The target is a pacifastin domain-containing protein from the fungus Lobosporangium transversale, and the sequence used here may represent a single domain of it. The binding site is built on the strands T44–A48 and G51–S54, with D50 between them, the following loop T55–C59, and nearby loop residues such as S35.

Target sequence: MKPCVVLCTMLVASLAAAYPDYSYKRCIKAYGTSSFACDDLCNTCACAPDGLVSTDQACPPYDFKKCKKVKGIGAWPCNAGNNMCRCAPRGVKILVL

The binder is an antibody Fv that starts from these chains: VH: EVQLVQSGAEVKKPGESLRISCKGSGYYFALAPISWVRQMPGKGLEWMGRILPYNSDTNYSPSFQGHVTLSADKSISTAYLQWSSLKASDTAIYYCARRIKVNKKLQESWGQGTLVTVSS VL: DIQMTQSPSSLSASVGDRVTITCRASQSVGNRFNWYQQKPGKAPKLLIYAATKLQSGVPSRFSGRLSGTDFTLTISSLQPEDFATYYCQQDYSDVDTFGQGTKVEIK

Computed backbone of the complex, before any changes:
Amino acid sequence: MKPCVVLCTMLVASLAAAYPDYSYKRCIKAYGTSSFACDDLCNTCACAPDGLVSTDQACPPYDFKKCKKVKGIGAWPCNAGNNMCRCAPRGVKILVL
Amino acid sequence: EVQLVQSGAEVKKPGESLRISCKGSGYYFALAPISWVRQMPGKGLEWMGRILPYNSDTNYSPSFQGHVTLSADKSISTAYLQWSSLKASDTAIYYCARRIKVNKKLQESWGQGTLVTVSS
Amino acid sequence: DIQMTQSPSSLSASVGDRVTITCRASQSVGNRFNWYQQKPGKAPKLLIYAATKLQSGVPSRFSGRLSGTDFTLTISSLQPEDFATYYCQQDYSDVDTFGQGTKVEIK
Repeated sequence: MKPCVVLCTMLVASLAAAYPDYSYKRCIKAYGTSSFACDDLCNTCACAPDGLVSTDQACPPYDFKKCKKVKGIGAWPCNAGNNMCRCAPRGVKILVL
Repeated sequence: EVQLVQSGAEVKKPGESLRISCKGSGYYFALAPISWVRQMPGKGLEWMGRILPYNSDTNYSPSFQGHVTLSADKSISTAYLQWSSLKASDTAIYYCARRIKVNKKLQESWGQGTLVTVSS
Repeated sequence: DIQMTQSPSSLSASVGDRVTITCRASQSVGNRFNWYQQKPGKAPKLLIYAATKLQSGVPSRFSGRLSGTDFTLTISSLQPEDFATYYCQQDYSDVDTFGQGTKVEIK
């Protein structure tokens, strides 16, 4: 019972801790102070002190060729600099260690 | 919250030129697309166009293409709506609006409106 | 252009009534669809975005629904401050379009 309670508590805390908050410093480290293509490949993003700012355009369905054209074929920072991502045939893949 | 402040009311004659302004504030004005909306007396809302101040990328409604010009000066956080030759049918209230997301939450602000009266 | 056909053009209602306004898009816009409220002499105010999402500060008596190209705005119990004109709008295409508006008047 105690190991289950600790595990459940750690799981809840782990879910909260694994849901990364916005960090301006981390965002700037990943992208710099200029605008960049958002993770959705069609909107424009920028790091701001109070959050990740973006345009709100409708995006077409995911297109693997467009993803590679916009982000390249290698790994690229995503989720405001909290993750690394790669274009894949069926969508953007998060590279988790 | 950031507000949009528009220039004051205008009274003009047909054939005259006019430029009205929409001044925003805030760190990220250049990334916030600015839309312009017309409302003729007693009528509904008409979307005129949108400009992204960062690169001056614009989209116009076909109804206004060629009749108006959208521009922006990001150094002073200001968007402009301009006519080279006004018509009496341009008599209306003109609104600017800004829509952005901050941390995936939508923020939208509207200017107070600018009344333009075009009469002989 | 995507045409937005809004109905009714006007309606009369009493405080406490349930009010439903409909809007039809001439082609699919997904959930790129908004509802606005406008009171006389004021700028429009965003009520609902992404077809169903309440904007911050909007009372929960407002709700949005979509089915295909048909969209509805519902006010579950009309309040005195809700007497206004309501507009639908699509923002799916590069050219936004508004519906013609629905004036909600006191009975």

Numbering is sequential along each chain and follows no antibody scheme. Binder residues carry the prefix VH or VL, and all others belong to the target. All structures, and all verdicts on whether binding strengthens, weakens or holds, are computed rather than measured. Each mutant is built on and compared with the parent, meaning the best design up to that point.

In the starting model, CDR-H3 runs alongside target G51–S54, CDR-H1 lies over the region around A48, and side chains from both VH and VL surround target D56.

The first mutant combines VH N103->G, VL R32->Y and VL D91->N, and predicted affinity falls sharply. In the parent, VH N103 in CDR-H3 rests on target G51 and hydrogen-bonds to the backbone of target L52. VL R32 in CDR-L1 forms a salt bridge with D56, bonds to its backbone and lies against A58, while VL D91 in CDR-L3 places a like charge near D56. The mutant cannot be placed reliably on the target, so its contacts are unknown. Added backbone flexibility from glycine and the loss of the arginine charge may outweigh any relief from neutralizing VL D91.

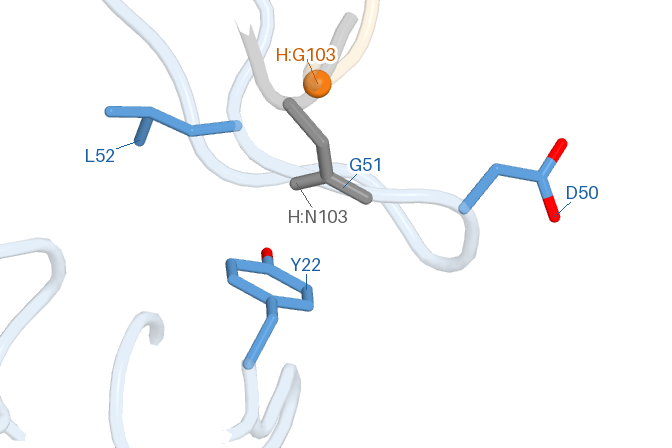
VH N103->G near target Y22, D50, G51 and L52, with the old side chain in gray, the new one in orange and target residues in blue. In every panel, a dashed line is a polar contact in that particular model; the text goes by what most predictions agree on, which may be fewer bonds.

VH Y27->D, VH L106->K and VL R32->Q together are predicted to be strongly deleterious. The parent's VH Y27 in CDR-H1 hydrogen-bonds to target Y24 and covers A48 and P49, and VH L106 in CDR-H3 leans on D56. No dependable binding mode emerges. Two largely nonpolar side chains become charged and glutamine cannot keep the salt bridge of VL R32, so several causes are plausible.

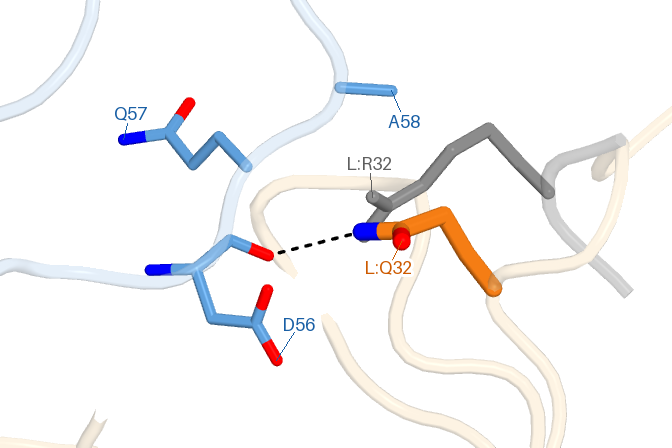
VL R32->Q beside target D56, Q57 and A58.

With VH Y28->H, VH K101->Q and VH V102->K, predicted affinity drops steeply. In the parent, VH Y28 in CDR-H1 contacts A48, D50 and V53 and hydrogen-bonds to D50. In CDR-H3, VH K101 pairs its backbone with that of S54 and its charge with D56, and VH V102 sits on G51. The mutant's position is too uncertain to interpret, but a smaller ring, a neutralized lysine and a charge in place of valine could each contribute.

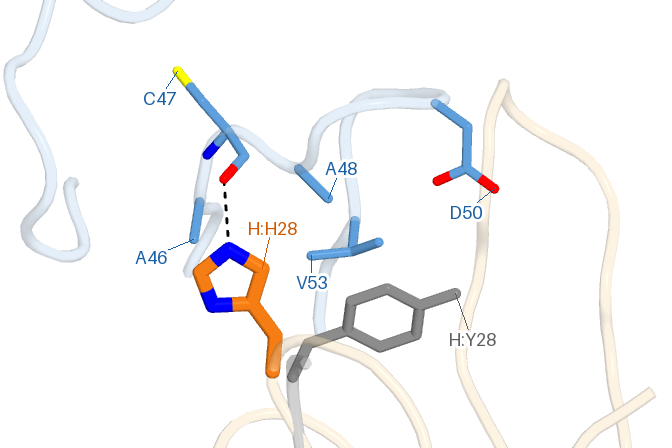
VH Y28->H with target A46, C47, A48, D50 and V53.

Pairing VL R32->G with VL D91->E causes a large fall in predicted affinity. Glycine removes the side chain that engages D56 and A58, while glutamate keeps a negative charge and lengthens its reach. Both could make the surroundings less hospitable to target D56, although there is no trustworthy model of the complex to confirm this.

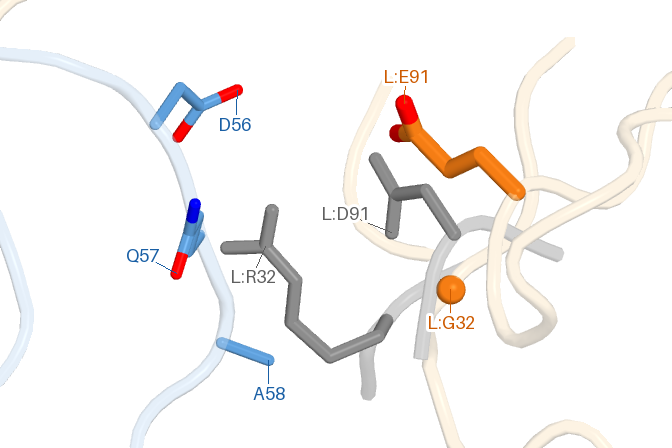
VL R32->G and VL D91->E with target D56, Q57 and A58.

The combination of VH Y27->I, VH Y54->A and VH K101->R is predicted to be neutral, and the parent is retained. Isoleucine still covers A48 and P49 but loses the hydrogen bond to Y24. Alanine gives up the glancing contact that VH Y54 in CDR-H2 makes with S35. Arginine reproduces the lysine's backbone bond to S54 and its packing and salt bridge with D56. Unless the effects offset one another, either basic residue serves at VH 101, and the two tyrosine contacts add little.

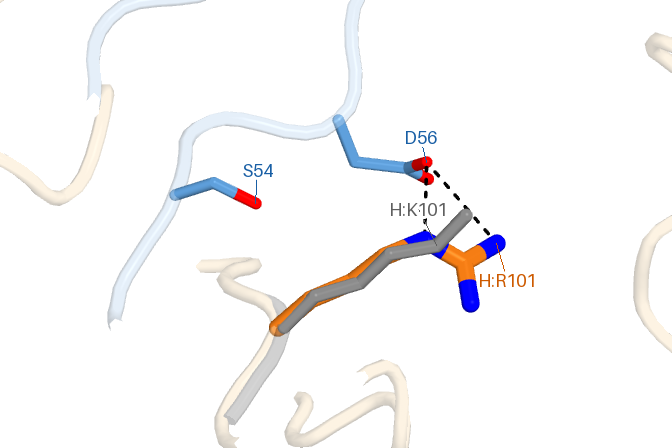
VH K101->R next to target S54 and D56.

VH V102->F, made alone, is predicted to be deleterious. Valine touches only G51, whereas phenylalanine spreads over D50, G51 and V53. Elsewhere, VH L31 gains contact with C45 and VH Y54 hydrogen-bonds to S35, while VH Y28 loses its hydrogen bond to D50. These contacts do not readily explain the decline. The ring may be too bulky beside this turn in the target, and a wider footprint is evidently no guarantee of a better prediction.

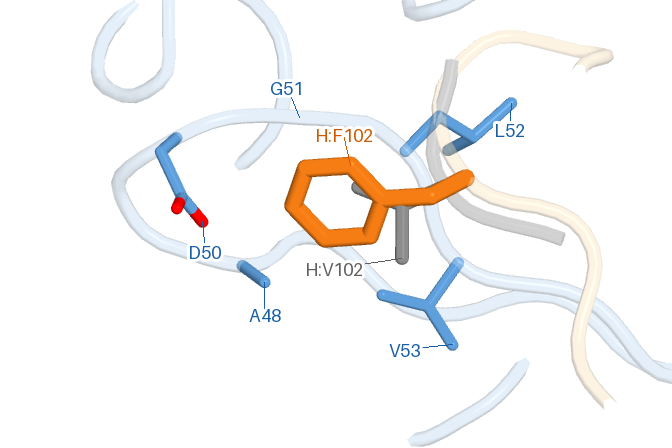
VH V102->F among target A48, D50, G51, L52 and V53.

Predicted affinity falls for the mutant carrying VH L52->F, VH Y54->L and VL D91->E. In CDR-H2, phenylalanine trades the leucine's faint contact with T55 for packing against Q57, and the new leucine at VH 54 only grazes S35 and T44. Glutamate leaves the like charge near D56 in place. No major interaction disappears, so the cause is unclear.

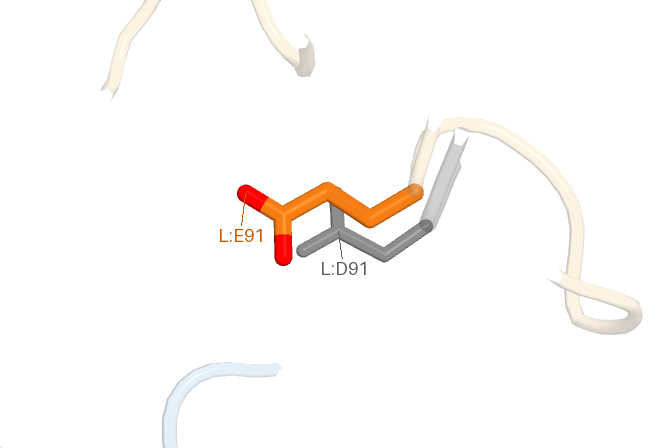
VL D91->E, with no target residue near enough to be drawn.

Introducing VH Y27->F, VH Y28->W and VL R32->Y lowers predicted affinity greatly. Phenylalanine lacks the hydroxyl for bonding to Y24, tryptophan enlarges the ring that lies on A48, D50 and V53, and tyrosine cannot form a salt bridge with D56. The complex is not modelled with confidence. Every mutant so far that replaces VL R32 has fared this way, which casts suspicion on that change without isolating it.

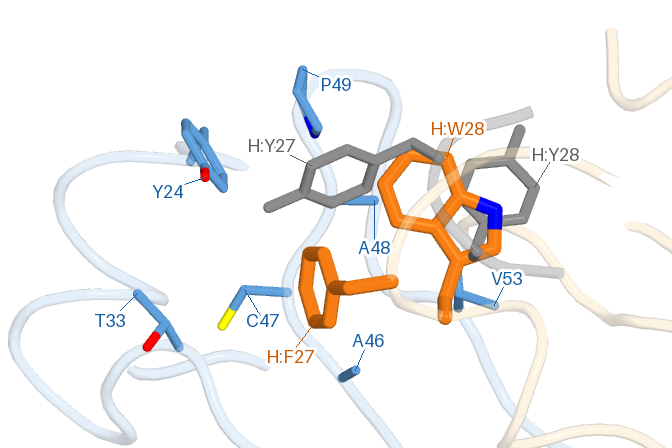
VH Y28->W and VH Y27->F with target Y24, T33, A46, C47, A48, P49 and V53.

The CDR-L1 replacements VL G30->R and VL F33->L are predicted to be beneficial, and this mutant becomes the parent. Neither original residue has a persistent contact with the target. The new arginine just reaches C59, while the leucine remains out of contact. VH V102 picks up D50 and VH Y28 loses its hydrogen bond to it, so that bond appears dispensable. Extra positive charge on the side facing D56, or a subtle reshaping of CDR-L1, could account for the gain, but the two replacements are not tested separately.

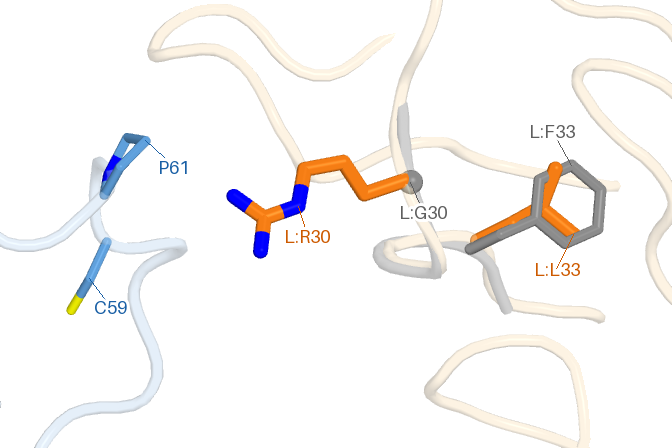
VL G30->R and VL F33->L with target C59 and P61.

Predicted affinity rises with VH P33->M, which is carried forward. Proline at this CDR-H1 position contacts only T55, and methionine extends to Q57 as well. VH Y28 regains its packing and hydrogen bond with D50, VH L31 gains C45, and VH V102 leaves D50. The gain belongs to this single replacement, probably because a long, flexible, nonpolar side chain conforms to the T55–Q57 loop. Removing proline may also let CDR-H1 settle more closely on the target.

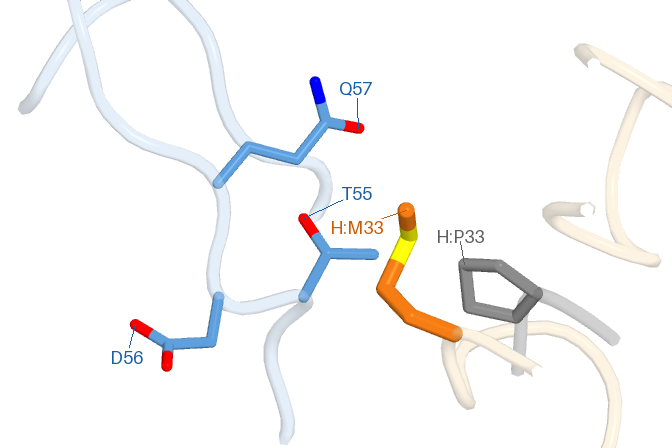
VH P33->M against target T55, D56 and Q57.

VH K105->R leaves predicted affinity essentially unchanged and is not kept. Neither side chain at this CDR-H3 position engages the target consistently, and the charge is conserved.

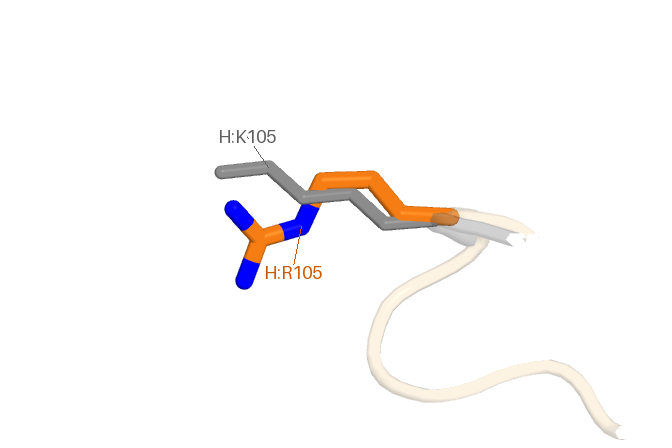
VH K105->R, with no target residue within drawing range.

Together, VH L52->Y and VL R32->Q are predicted to be deleterious. Tyrosine keeps the leucine's contact with T55 and adds Q57, but VH M33 loses Q57, suggesting competition for the same surface. Glutamine still lies on A58 but forfeits both the salt bridge and the backbone hydrogen bond with D56. VL D91 is no longer close to D56, yet any relief of repulsion is insufficient. The lost arginine interactions are a likely cause, though the tyrosine may share responsibility.

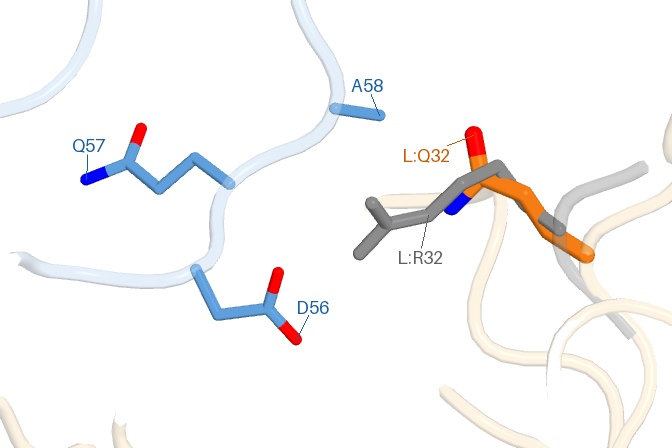
VL R32->Q alongside target D56, Q57 and A58.

For VH L31->I, VH L52->I and VL R32->K, predicted affinity declines. VH L31 in CDR-H1 spans T44, C45, A46, V53 and T55, whereas isoleucine, which branches closer to the backbone, reaches only V53. Isoleucine at VH 52 adds Q57 to T55, and VH M33 gains D56. Lysine preserves the salt bridge with D56 but loses the backbone bond and A58, and a salt bridge that VH R99 in CDR-H3 makes with D56 in this parent also disappears. Even conservative replacements thus seem to erode both the nonpolar patch and the polar network.

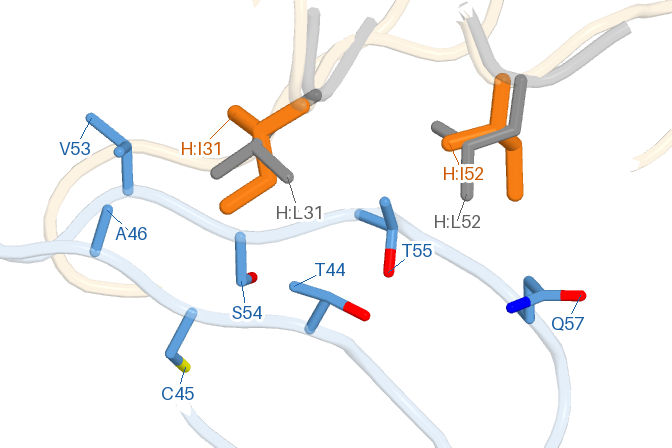
VH L31->I and VH L52->I over target T44, C45, A46, V53, S54, T55 and Q57.

Combining VH Y28->N with VL R32->K is predicted to be strongly deleterious. Asparagine retains V53 but loses the tyrosine's contacts with A48 and D50. Lysine keeps the salt bridge with D56 and the contact with A58, but again lacks the backbone bond. VH R99 again loses its salt bridge, and VH M33 slips off Q57. The fall is larger than in the previous lysine mutant, hinting that the ring of VH Y28 matters, although the accompanying replacements differ.

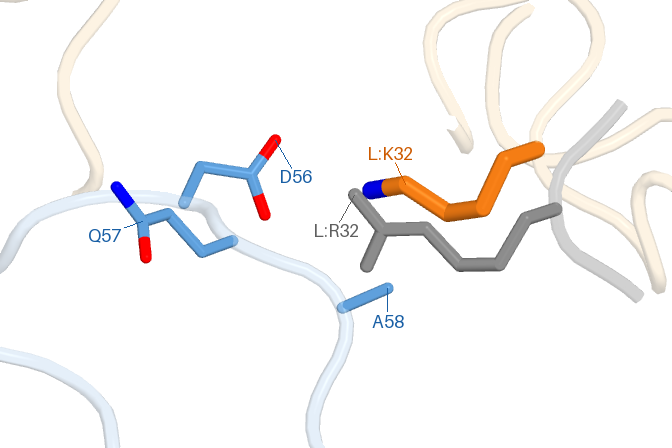
VL R32->K near target D56, Q57 and A58.

VH E108->N is predicted to be neutral, so the parent stands. This CDR-H3 position has no lasting target contact with either residue. VH R99 stops packing against D56 and VL D91 is no longer near it, shifts that are either minor or cancel out.

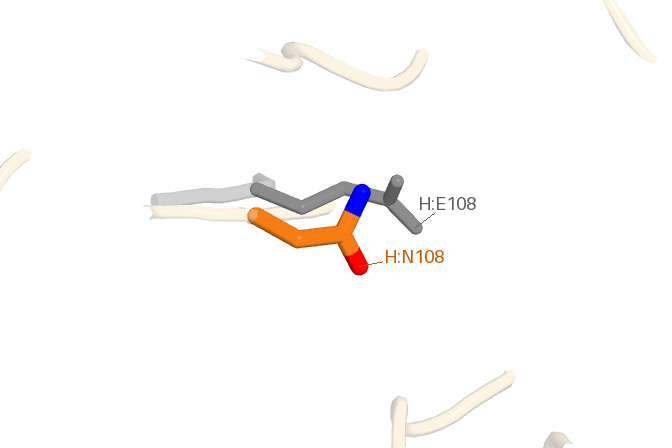
VH E108->N, with no target residue close enough to show.

With VH Y27->F, VH D57->K and VH Q107->R, predicted affinity rises, and all three replacements are adopted. VH Y27 touches only A48 in this parent, and phenylalanine makes no regular contact. Nor do VH 57 in CDR-H2 and VH 107 in CDR-H3, before or after. Elsewhere, VH Y28 exchanges its interactions with D50 for packing on A46, and VH M33 gains D56. Direct contacts of the new residues do not explain the gain. A more positive binder may suit a site containing D50 and D56, or the loops may seat differently, and no single replacement can be credited.

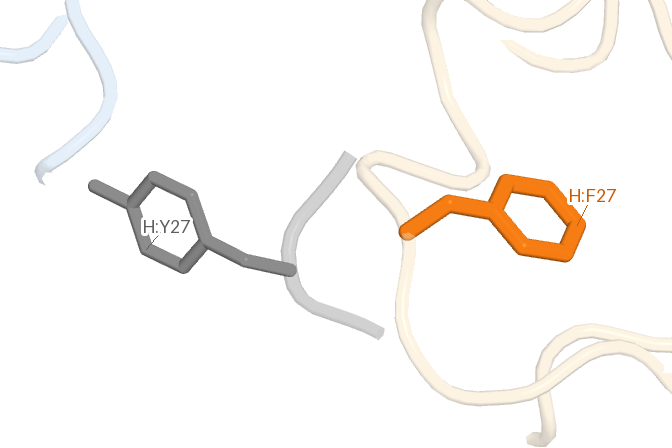
VH Y27->F, with the old binder superimposed on the new pose and no target residue near enough to be drawn.

This mutant is the best design overall, with a confidently modelled interface and a predicted affinity far above that of the starting Fv. It carries VH Y27->F, VH P33->M, VH D57->K, VH Q107->R, VL G30->R and VL F33->L.

Final sequences: VH: EVQLVQSGAEVKKPGESLRISCKGSGFYFALAMISWVRQMPGKGLEWMGRILPYNSKTNYSPSFQGHVTLSADKSISTAYLQWSSLKASDTAIYYCARRIKVNKKLRESWGQGTLVTVSS VL: DIQMTQSPSSLSASVGDRVTITCRASQSVRNRLNWYQQKPGKAPKLLIYAATKLQSGVPSRFSGRLSGTDFTLTISSLQPEDFATYYCQQDYSDVDTFGQGTKVEIK

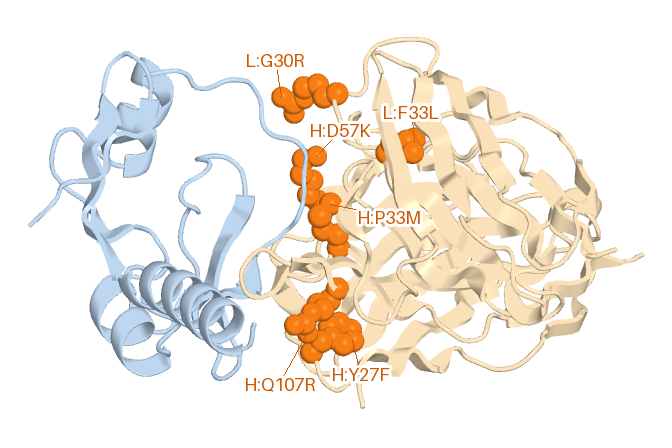
The whole final complex, with the target in pale blue, the binder in pale orange and side chains that differ from the start as orange spheres.

The predictions favor a binder that surrounds target D56 with basic side chains. Arginine at VL 32 supplies both a salt bridge and a backbone hydrogen bond, and VH 101 appears to accept lysine or arginine, with VH R99 and VH L106 packing alongside. CDR-H3 should keep the backbone pairing of VH K101 with target S54 and of VH N103 with target L52, with a compact residue such as valine at VH 102 over G51.

The neighboring surface favors well-fitted, largely nonpolar side chains: tyrosine at VH 28 on A46 and V53, leucine at VH 31 across T44–A46, V53 and T55, leucine at VH 52 on T55, and methionine at VH 33 along T55–Q57. At the edge, VL R30 hydrogen-bonds to the backbone of C59 in the final model. Added positive charge around the interface accompanies predicted gains, whereas VH 27, VH 105 and VH 108 appear to tolerate some change.

The predictions argue against phenylalanine at VH 102 and against replacing VL R32, even with lysine. They also discourage changing VH Y28 or VH L31, placing aromatics at VH 52, or lengthening VL D91 to glutamate. Of all these preferences, only methionine at VH 33 and valine over phenylalanine at VH 102 rest on single replacements, and the rest are inferred from combined mutants and modelled contacts.